# Editing an antibody against a Trk potassium transport subunit

The surface this antibody Fv covers is a patchwork of strands and loops, with hydrophobic side chains lying among acidic ones. It belongs to the NAD-binding subunit of a Clostridium Trk K+ transport system. Every complex here is a model, and every binding outcome is predicted from those models rather than measured.

Target sequence: MEFAVCIESKLDGKQIKDVNWPSRCLLVAVRRGENEIIPKGDTVILPGDYLTVLTNEDRVPKINDTLLLMSESSDILK

Starting antibody: VH: EVQLVESGGGLVQPGGSLRLSCAASGFTISNKYMSWVRQAPGKGLEWVSVINLNGNTYYADSVKGRFTISRHNSKNTLYLQMNSLRAEDTAVYYCARDIYRGAVWGQGTTVTVSS VL: DIVMTQSPSFLSASVGDRVTITCRASQGNIGKHLAWYQQKPGKAPKLLIYAGDKLESGVPSRFSGSGSGTEFTLTISSLQPEDFATYYCQQIFSGQSFTFGQGTKLEIK

Predicted starting complex, target first:
């Protein structure tokens, strides 16, 4: 699953270690422009980042909804 | 009611400096993306600079190293310090609250750089 | 920086016409992180469309946005005399720059 980080989302400006990630999901990559970043706890998430997340297939709908809410502005989700 | 009011524009010689102010009311600027956008006479809109939620600043290449965006949270005021001004910096300067919905713009303040 | 390119740069149309303006991102998929603005002479820009296709409050329903990724469209379904203006797209995908298209000047005849 891949998610775009929006301005003023819950992820905007957060270090990976400070985010309340859903259980049983793993952040495996951050793509910033042309660069692939291997995520570390101190990596700061910025708007325009694409996050690649792995999870079990039976959890995909719930994890997708949660990550969408975290990565998008509340104004978009209306 | 949400409002942005720019001030500090004027006539300045090339190589001079000027500081623009943008007073915000009806919301708090300290946790917002805030930007400066300019428009040269008869030209389109040009994004100039942004300050993010954490106070990090970014600039268009045309102004990088010469302009500095900042904010004073207790005064609820955004600033643009413009140094080493050039004729091509002549424009109306707007401040804006950058959000997906309900974007807010000031009325603009005019900067003229001329001998 | 993501360069936004609008087409056409000038448009002349009659009241009641359907008008379409396009905007293309030079690089990358920007999702739906695009806004459309209207600017009348001597005024600050006014937000029309946010998030690619969502109508801002108080904007007439004849305005609509579509597209995602790299190509976006603003449509005015039935042009009115007050729609004489210049229209801009803006990307707000990157938190490090918020670049605009070069603008489309719409003249009413």

Numbering is sequential along each chain, and antibody residues are marked heavy or light. Each mutant is compared with the parent, the best design so far, and its edits carry forward only if it takes that role.

## Methionine in place of light Phe93

What does a flexible side chain do at this CDR-L3 position?

Prediction: The mutant is expected to bind worse. Neither it nor the starting antibody settles into a reliable pose, so contacts cannot explain the difference.

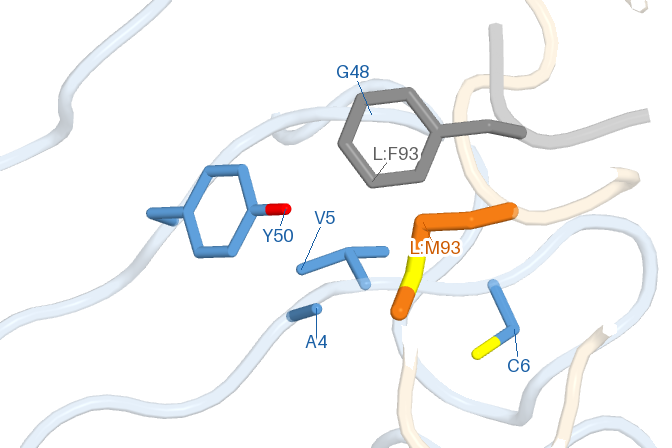
Methionine (orange) replaces light Phe93 (gray) near target Ala4, Gly48 and Tyr50 (blue). The close-ups each come from a single predicted structure, whose polar contacts are dashed; the text counts only contacts that most of the models share.

## Glutamate in place of heavy Asp98

Does one extra methylene in CDR-H3 matter?

Prediction: This mutant comes out ahead in the prediction and becomes the parent. A credible pose appears, with heavy Glu98 grazing target Ile7 and Glu8. Such faint contact suggests an indirect effect, perhaps on loop shape.

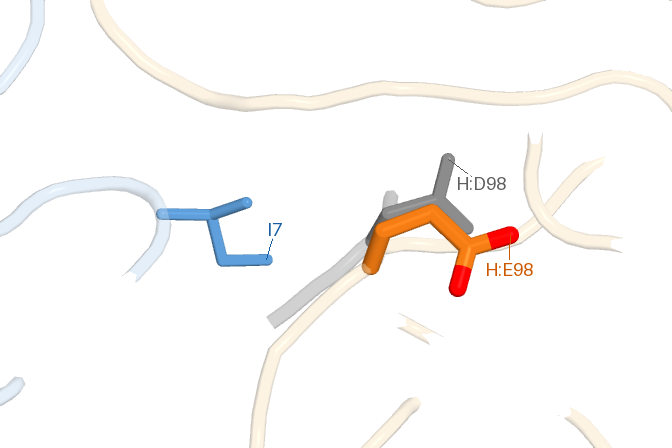
Glutamate replaces heavy Asp98, shown with target Ile7.

## Glutamine, tyrosine and asparagine in place of light His33, Glu56 and Ser94

What follows from editing all three light-chain CDRs?

Prediction: The edits are expected to enhance affinity, and all carry forward. Light Gln33 rests against target Cys6 as histidine does, Asn94 keeps a faint touch on target Pro47, and Tyr56 newly brushes target Leu77.

Elsewhere, heavy Arg101 takes over from heavy Arg97 in the salt bridge to target Glu8, and heavy Tyr33 loses its backbone hydrogen bond there. Light Tyr50 gains packing against target Leu77, and light Gln96 bonds to the target Pro47 backbone. No single edit can be credited.

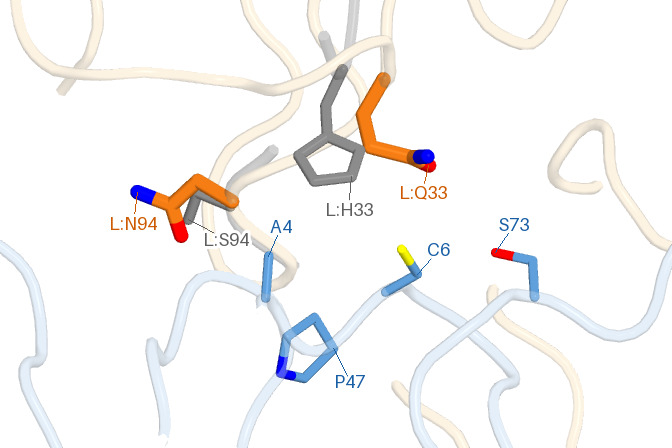
Glutamine and asparagine replace light His33 and Ser94, shown with target Cys6 and Pro47.

## Tyrosine in place of light Phe98

How does CDR-L3 respond to an added hydroxyl?

Prediction: The edit is predicted to destabilize the complex severely. The parent's ring lies against target Ile7, whereas the mutant has no dependable pose. That nonpolar spot may offer the hydroxyl neither room nor a partner.

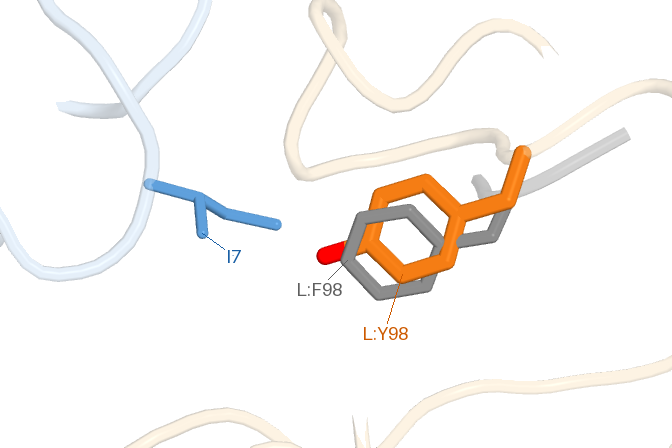
Tyrosine replaces light Phe98 beside target Ile7.

## Leucine in place of light Phe93

Can a branched side chain stand in for this CDR-L3 ring?

Prediction: The mutant is expected to bind worse. Phenylalanine packs against target Gly48 and Tyr50 and shares a backbone hydrogen bond with Gly48. Leucine only skims the target, and light Gln96 loses its bond to target Pro47. With methionine also behind, a flat ring seems to matter beyond hydrophobicity alone.

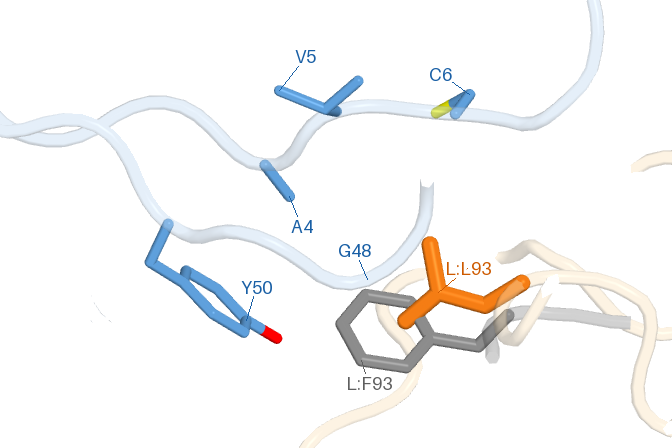
Leucine replaces light Phe93 near target Gly48 and Tyr50.

## Valine in place of light Ile30

What does trimming one carbon from CDR-L1 do?

Prediction: Expected affinity is about unchanged, so the parent stays. A marginal contact with target Tyr50 disappears, as do backbone bonds from light Asn29 and Phe93 and heavy Leu53's packing against target Glu8. Light Ile92 gains packing against target Ile7, which may compensate.

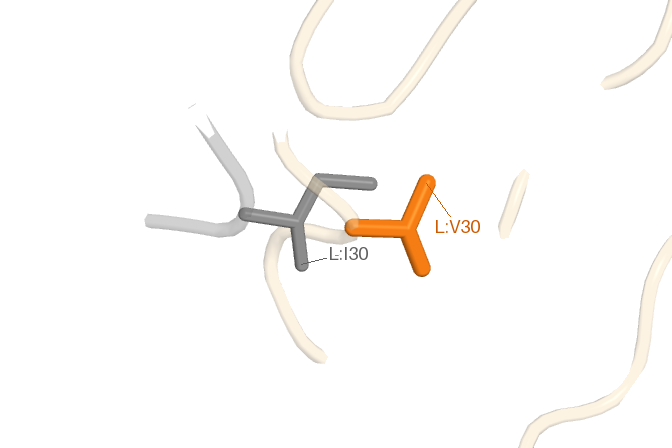
Valine replaces light Ile30, with no target residue close enough to draw.

## Glutamine in place of heavy Asn54, valine and serine in place of light Tyr50 and Gly95

How do edits to CDR-H2, the light framework and CDR-L3 combine?

Prediction: The mutant falls far behind in the prediction, and its pose is uncertain. In the parent, light Tyr50 covers target Leu77, while the other two residues barely reach the target. Losing the ring or constraining the glycine could each hurt.

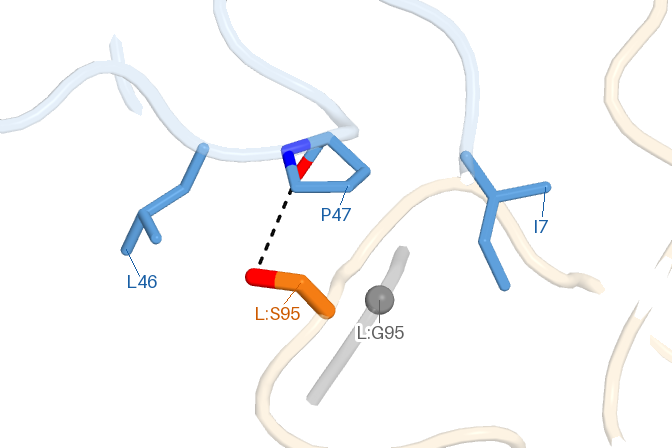
Serine replaces light Gly95 near target Ile7, Leu46 and Pro47.

## Threonine in place of heavy Asn54, tyrosine and isoleucine in place of light Asn29 and Gln33

What happens when three amides leave CDR-H2 and CDR-L1?

Prediction: Together the edits are expected to reduce affinity. The pose shifts: light position 29 loses its backbone bond to target Tyr50, light Ile33 only grazes target Cys6, and heavy Thr54 has no steady contact. Light Tyr50 and Gln96 also lose their holds on target Leu77 and Pro47, so blame is hard to place.

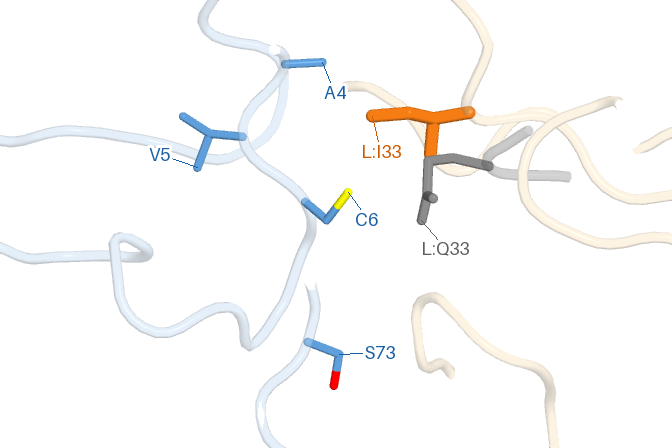
Isoleucine replaces light Gln33 near target Ala4, Val5 and Cys6.

## Tyrosine in place of light Gly95

What does a large side chain do at this CDR-L3 glycine?

Prediction: The edit is predicted to destabilize the complex. Glycine just reaches target Ile7 and Pro47, while the mutant cannot be placed with confidence. The loop may need glycine's small size or backbone freedom.

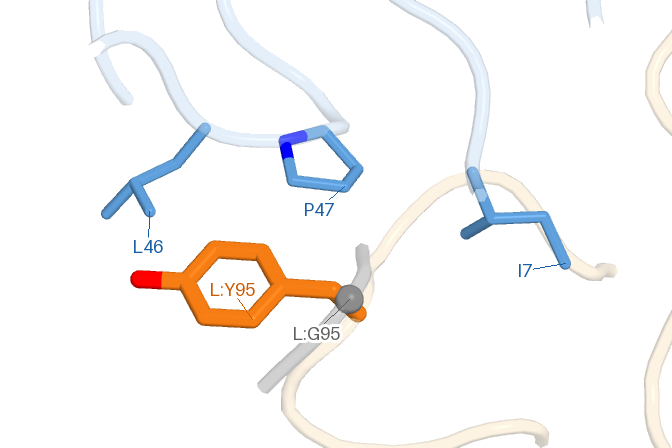
Tyrosine replaces light Gly95 near target Ile7, Leu46 and Pro47.

## Lysine and aspartate in place of heavy Leu53 and Asn54, proline in place of light Phe98

How do two CDR-H2 charges fare alongside a CDR-L3 proline?

Prediction: The mutant is expected to bind worse. Heavy Lys53 adds a bond to the target Asp12 backbone, and heavy Asp54 still brushes target Gly13. However, target Ile7 loses packing from both light position 98 and heavy Tyr100, which plausibly outweighs the new bond.

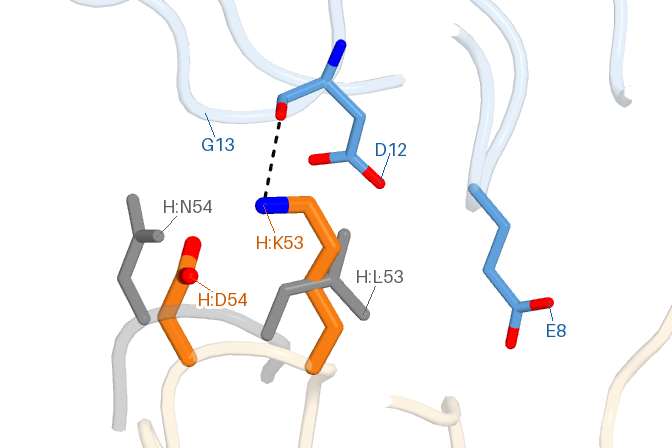
Lysine and aspartate replace heavy Leu53 and Asn54 near target Glu8, Asp12 and Gly13.

## Arginine in place of light Tyr56

Does a positive charge in CDR-L2 change anything?

Prediction: The mutant comes out level in the prediction and is not kept. The faint touch on target Leu77 goes, as does packing by light Tyr50 and heavy Tyr100, while heavy Arg97 replaces Arg101 at target Glu8. These losses leave the even result unexplained.

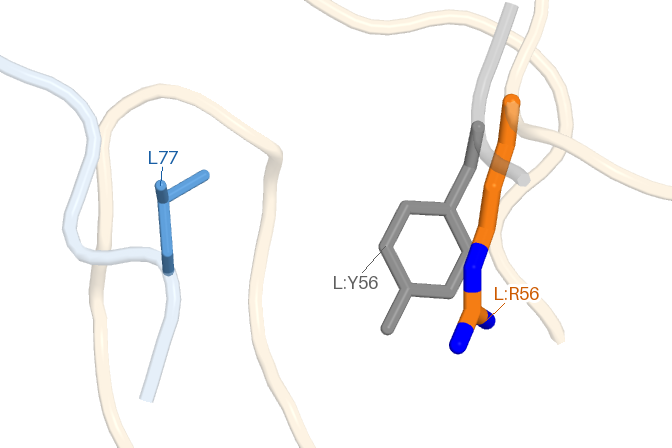
Arginine replaces light Tyr56 near target Leu77.

## Leucine in place of light Gly31

What does a large side chain do at this CDR-L1 glycine?

Prediction: The edit is predicted to stabilize the complex greatly, making this mutant the parent. Glycine scarcely meets target Tyr50, but leucine packs against target Ala4, and light Phe93 joins it there. Alanine's small side chain probably leaves hydrophobic space to fill. Heavy Leu53 gives up its packing against target Glu8.

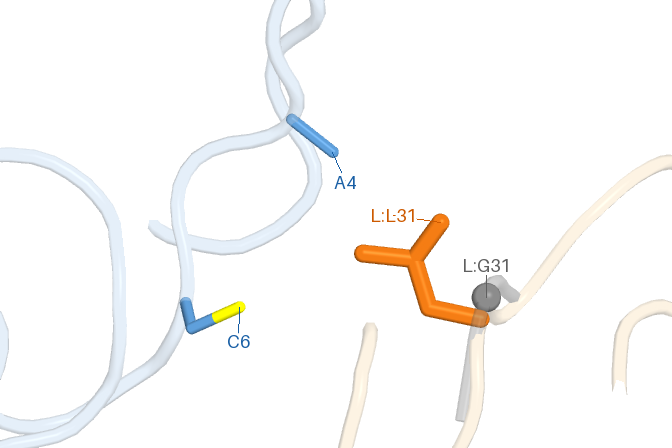
Leucine replaces light Gly31 beside target Ala4 and Cys6.

## Isoleucine, tryptophan and valine in place of light Leu31, Tyr50 and Tyr56

What comes of reshaping CDR-L1, the framework and CDR-L2 together?

Prediction: The mutant is expected to bind worse. Light Ile31 still covers target Ala4, though light Phe93 no longer does. The parent's two tyrosines pack against target Leu77, with light Tyr50 also hydrogen bonding to target Asp75, and neither replacement makes steady contact. Light Gly95 loses a backbone bond to target Pro47 too. Any of these losses could contribute.

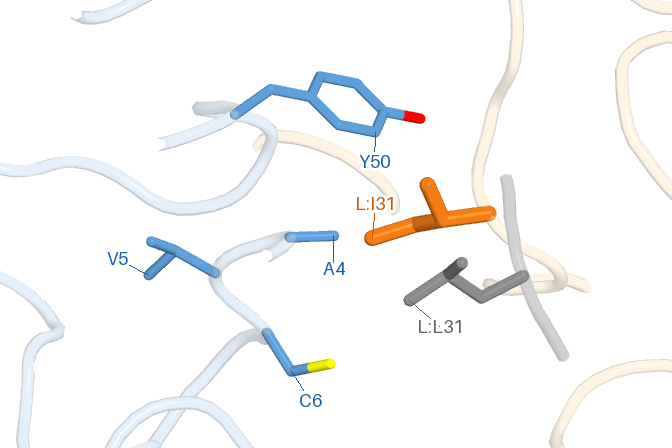
Isoleucine replaces light Leu31 near target Ala4, Cys6 and Tyr50.

## Arginine in place of heavy Tyr100

How does a charged side chain compare with a ring in CDR-H3?

Prediction: Expected binding is about the same, and the parent stays. Tyrosine lies against target Ile7, Ser73 and Asp75. Arginine keeps the Ile7 packing, bonds to that residue's backbone and forms a salt bridge with target Glu72, apparently an even trade.

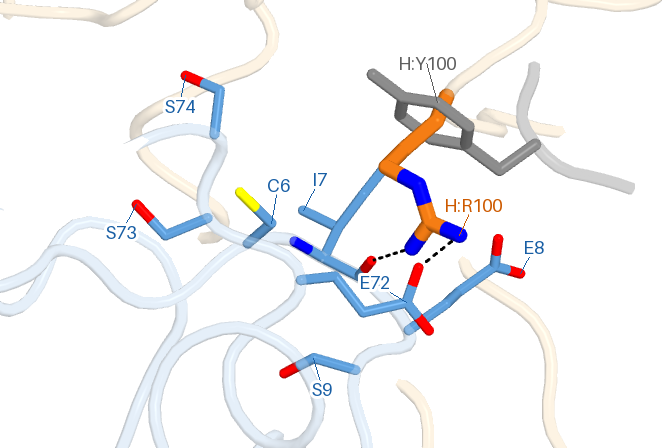
Arginine replaces heavy Tyr100 near target Ile7, Glu72 and Ser73.

## Arginine in place of heavy Leu53

What does the same charge do in CDR-H2?

Prediction: This edit is expected to reduce affinity. Arginine retains leucine's packing against target Asp12, adds target Glu8 and bonds to the target Ser9 backbone. Extra contacts do not explain the setback, but like lysine here it forms no salt bridge, so the cost of desolvating its charge may go unpaid.

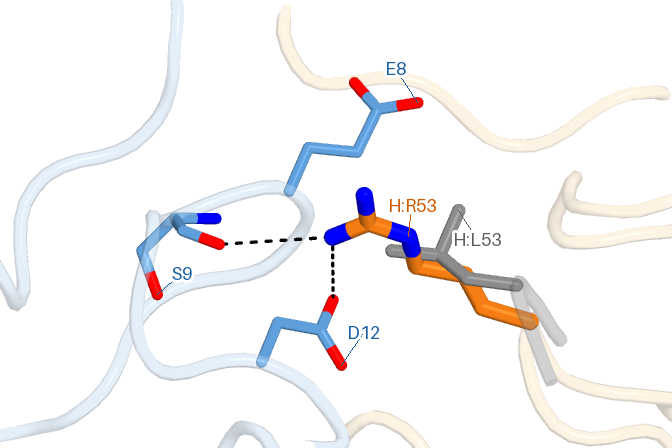
Arginine replaces heavy Leu53 near target Glu8, Ser9 and Asp12.

## Aspartate in place of heavy Asn54, phenylalanine and valine in place of light Ile92 and Gly95

How does an acid in CDR-H2 combine with a bulkier CDR-L3?

Prediction: The mutant is predicted to bind much worse. Aspartate lacks asparagine's donor group and loses the bond to the target Gly13 backbone. Light Phe92 keeps contact with target Ile7. Light Val95 packs against target Leu46 and Pro47, but the bonds from light positions 95 and 96 to Pro47 vanish. Valine may displace the loop, although its effect is not isolated.

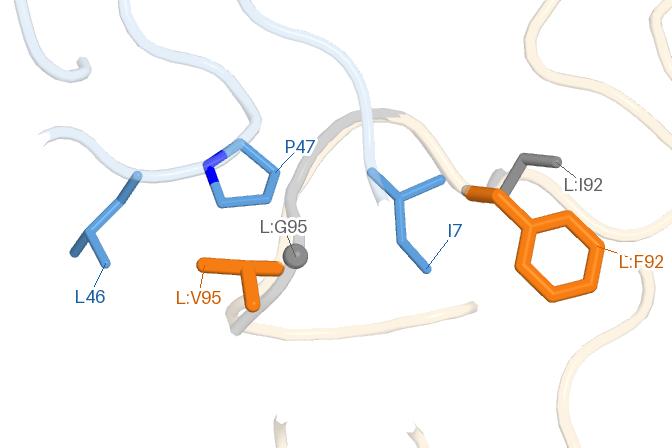
Valine and phenylalanine replace light Gly95 and Ile92 near target Ile7, Leu46 and Pro47.

## Isoleucine, tyrosine and phenylalanine in place of light Tyr50, Ile92 and Asn94

What happens when the framework loses a ring and CDR-L3 gains two?

Prediction: The edits are expected to reduce affinity sharply. Light Ile50 still meets target Leu77 but cannot hydrogen bond to target Asp75. Light Tyr92 stays against target Ile7, and light Phe94 only brushes target Pro47 and Gly48. Light Gly95 loses its backbone bond and light Gln96 its packing against target Leu46, so the cause may be shared.

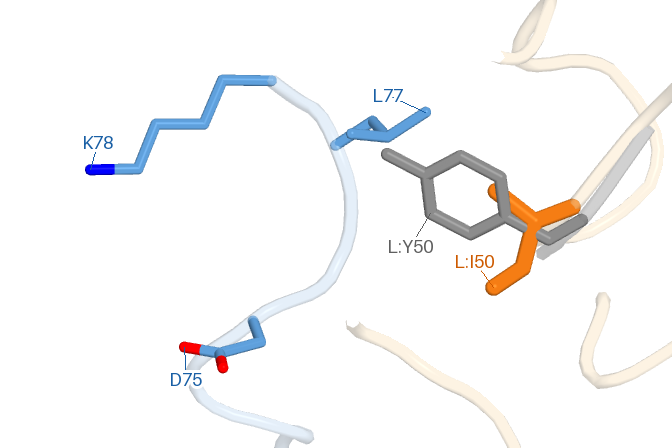
Isoleucine replaces light Tyr50 near target Asp75, Leu77 and Lys78.

## What the predictions favor

The best design is the mutant that introduces light Leu31, and it also carries heavy Glu98 and light Gln33, Tyr56 and Asn94. It is predicted to bind far better than the start, with a moderately confident interface.

Final antibody: VH: EVQLVESGGGLVQPGGSLRLSCAASGFTISNKYMSWVRQAPGKGLEWVSVINLNGNTYYADSVKGRFTISRHNSKNTLYLQMNSLRAEDTAVYYCAREIYRGAVWGQGTTVTVSS VL: DIVMTQSPSFLSASVGDRVTITCRASQGNILKQLAWYQQKPGKAPKLLIYAGDKLYSGVPSRFSGSGSGTEFTLTISSLQPEDFATYYCQQIFNGQSFTFGQGTKLEIK

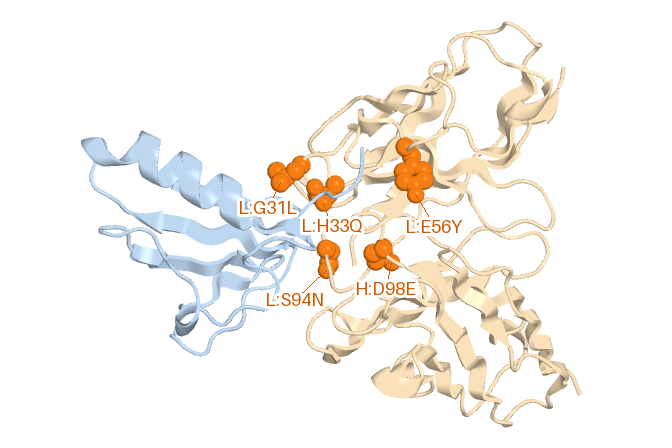
The final complex shows the target in pale blue, the antibody in pale orange and the changed side chains as orange spheres.

The predictions favor hydrophobic cover for the target's strands: light Leu31 and Phe93 over target Ala4, and light Ile92 and Phe98 against target Ile7. Heavy position 100 also covers Ile7, with either tyrosine or arginine. Glycine at light position 95 accompanies close backbone bonding to target Pro47.

The acidic loops are met by well-placed polar partners. Heavy Arg101 pairs with target Glu8, heavy Tyr33 with target Asp12, and light Lys54 and Tyr50 with target Asp75, while heavy Asn54 bonds to the target Gly13 backbone. Glutamate is preferred to aspartate at heavy position 98.

The models argue against removing the ring of light Phe93, adding a hydroxyl to light Phe98, enlarging light Gly95, or putting arginine at heavy position 53 despite the nearby acids. Replacing light Tyr50 or heavy Asn54 also looks risky, though both are changed only alongside other edits.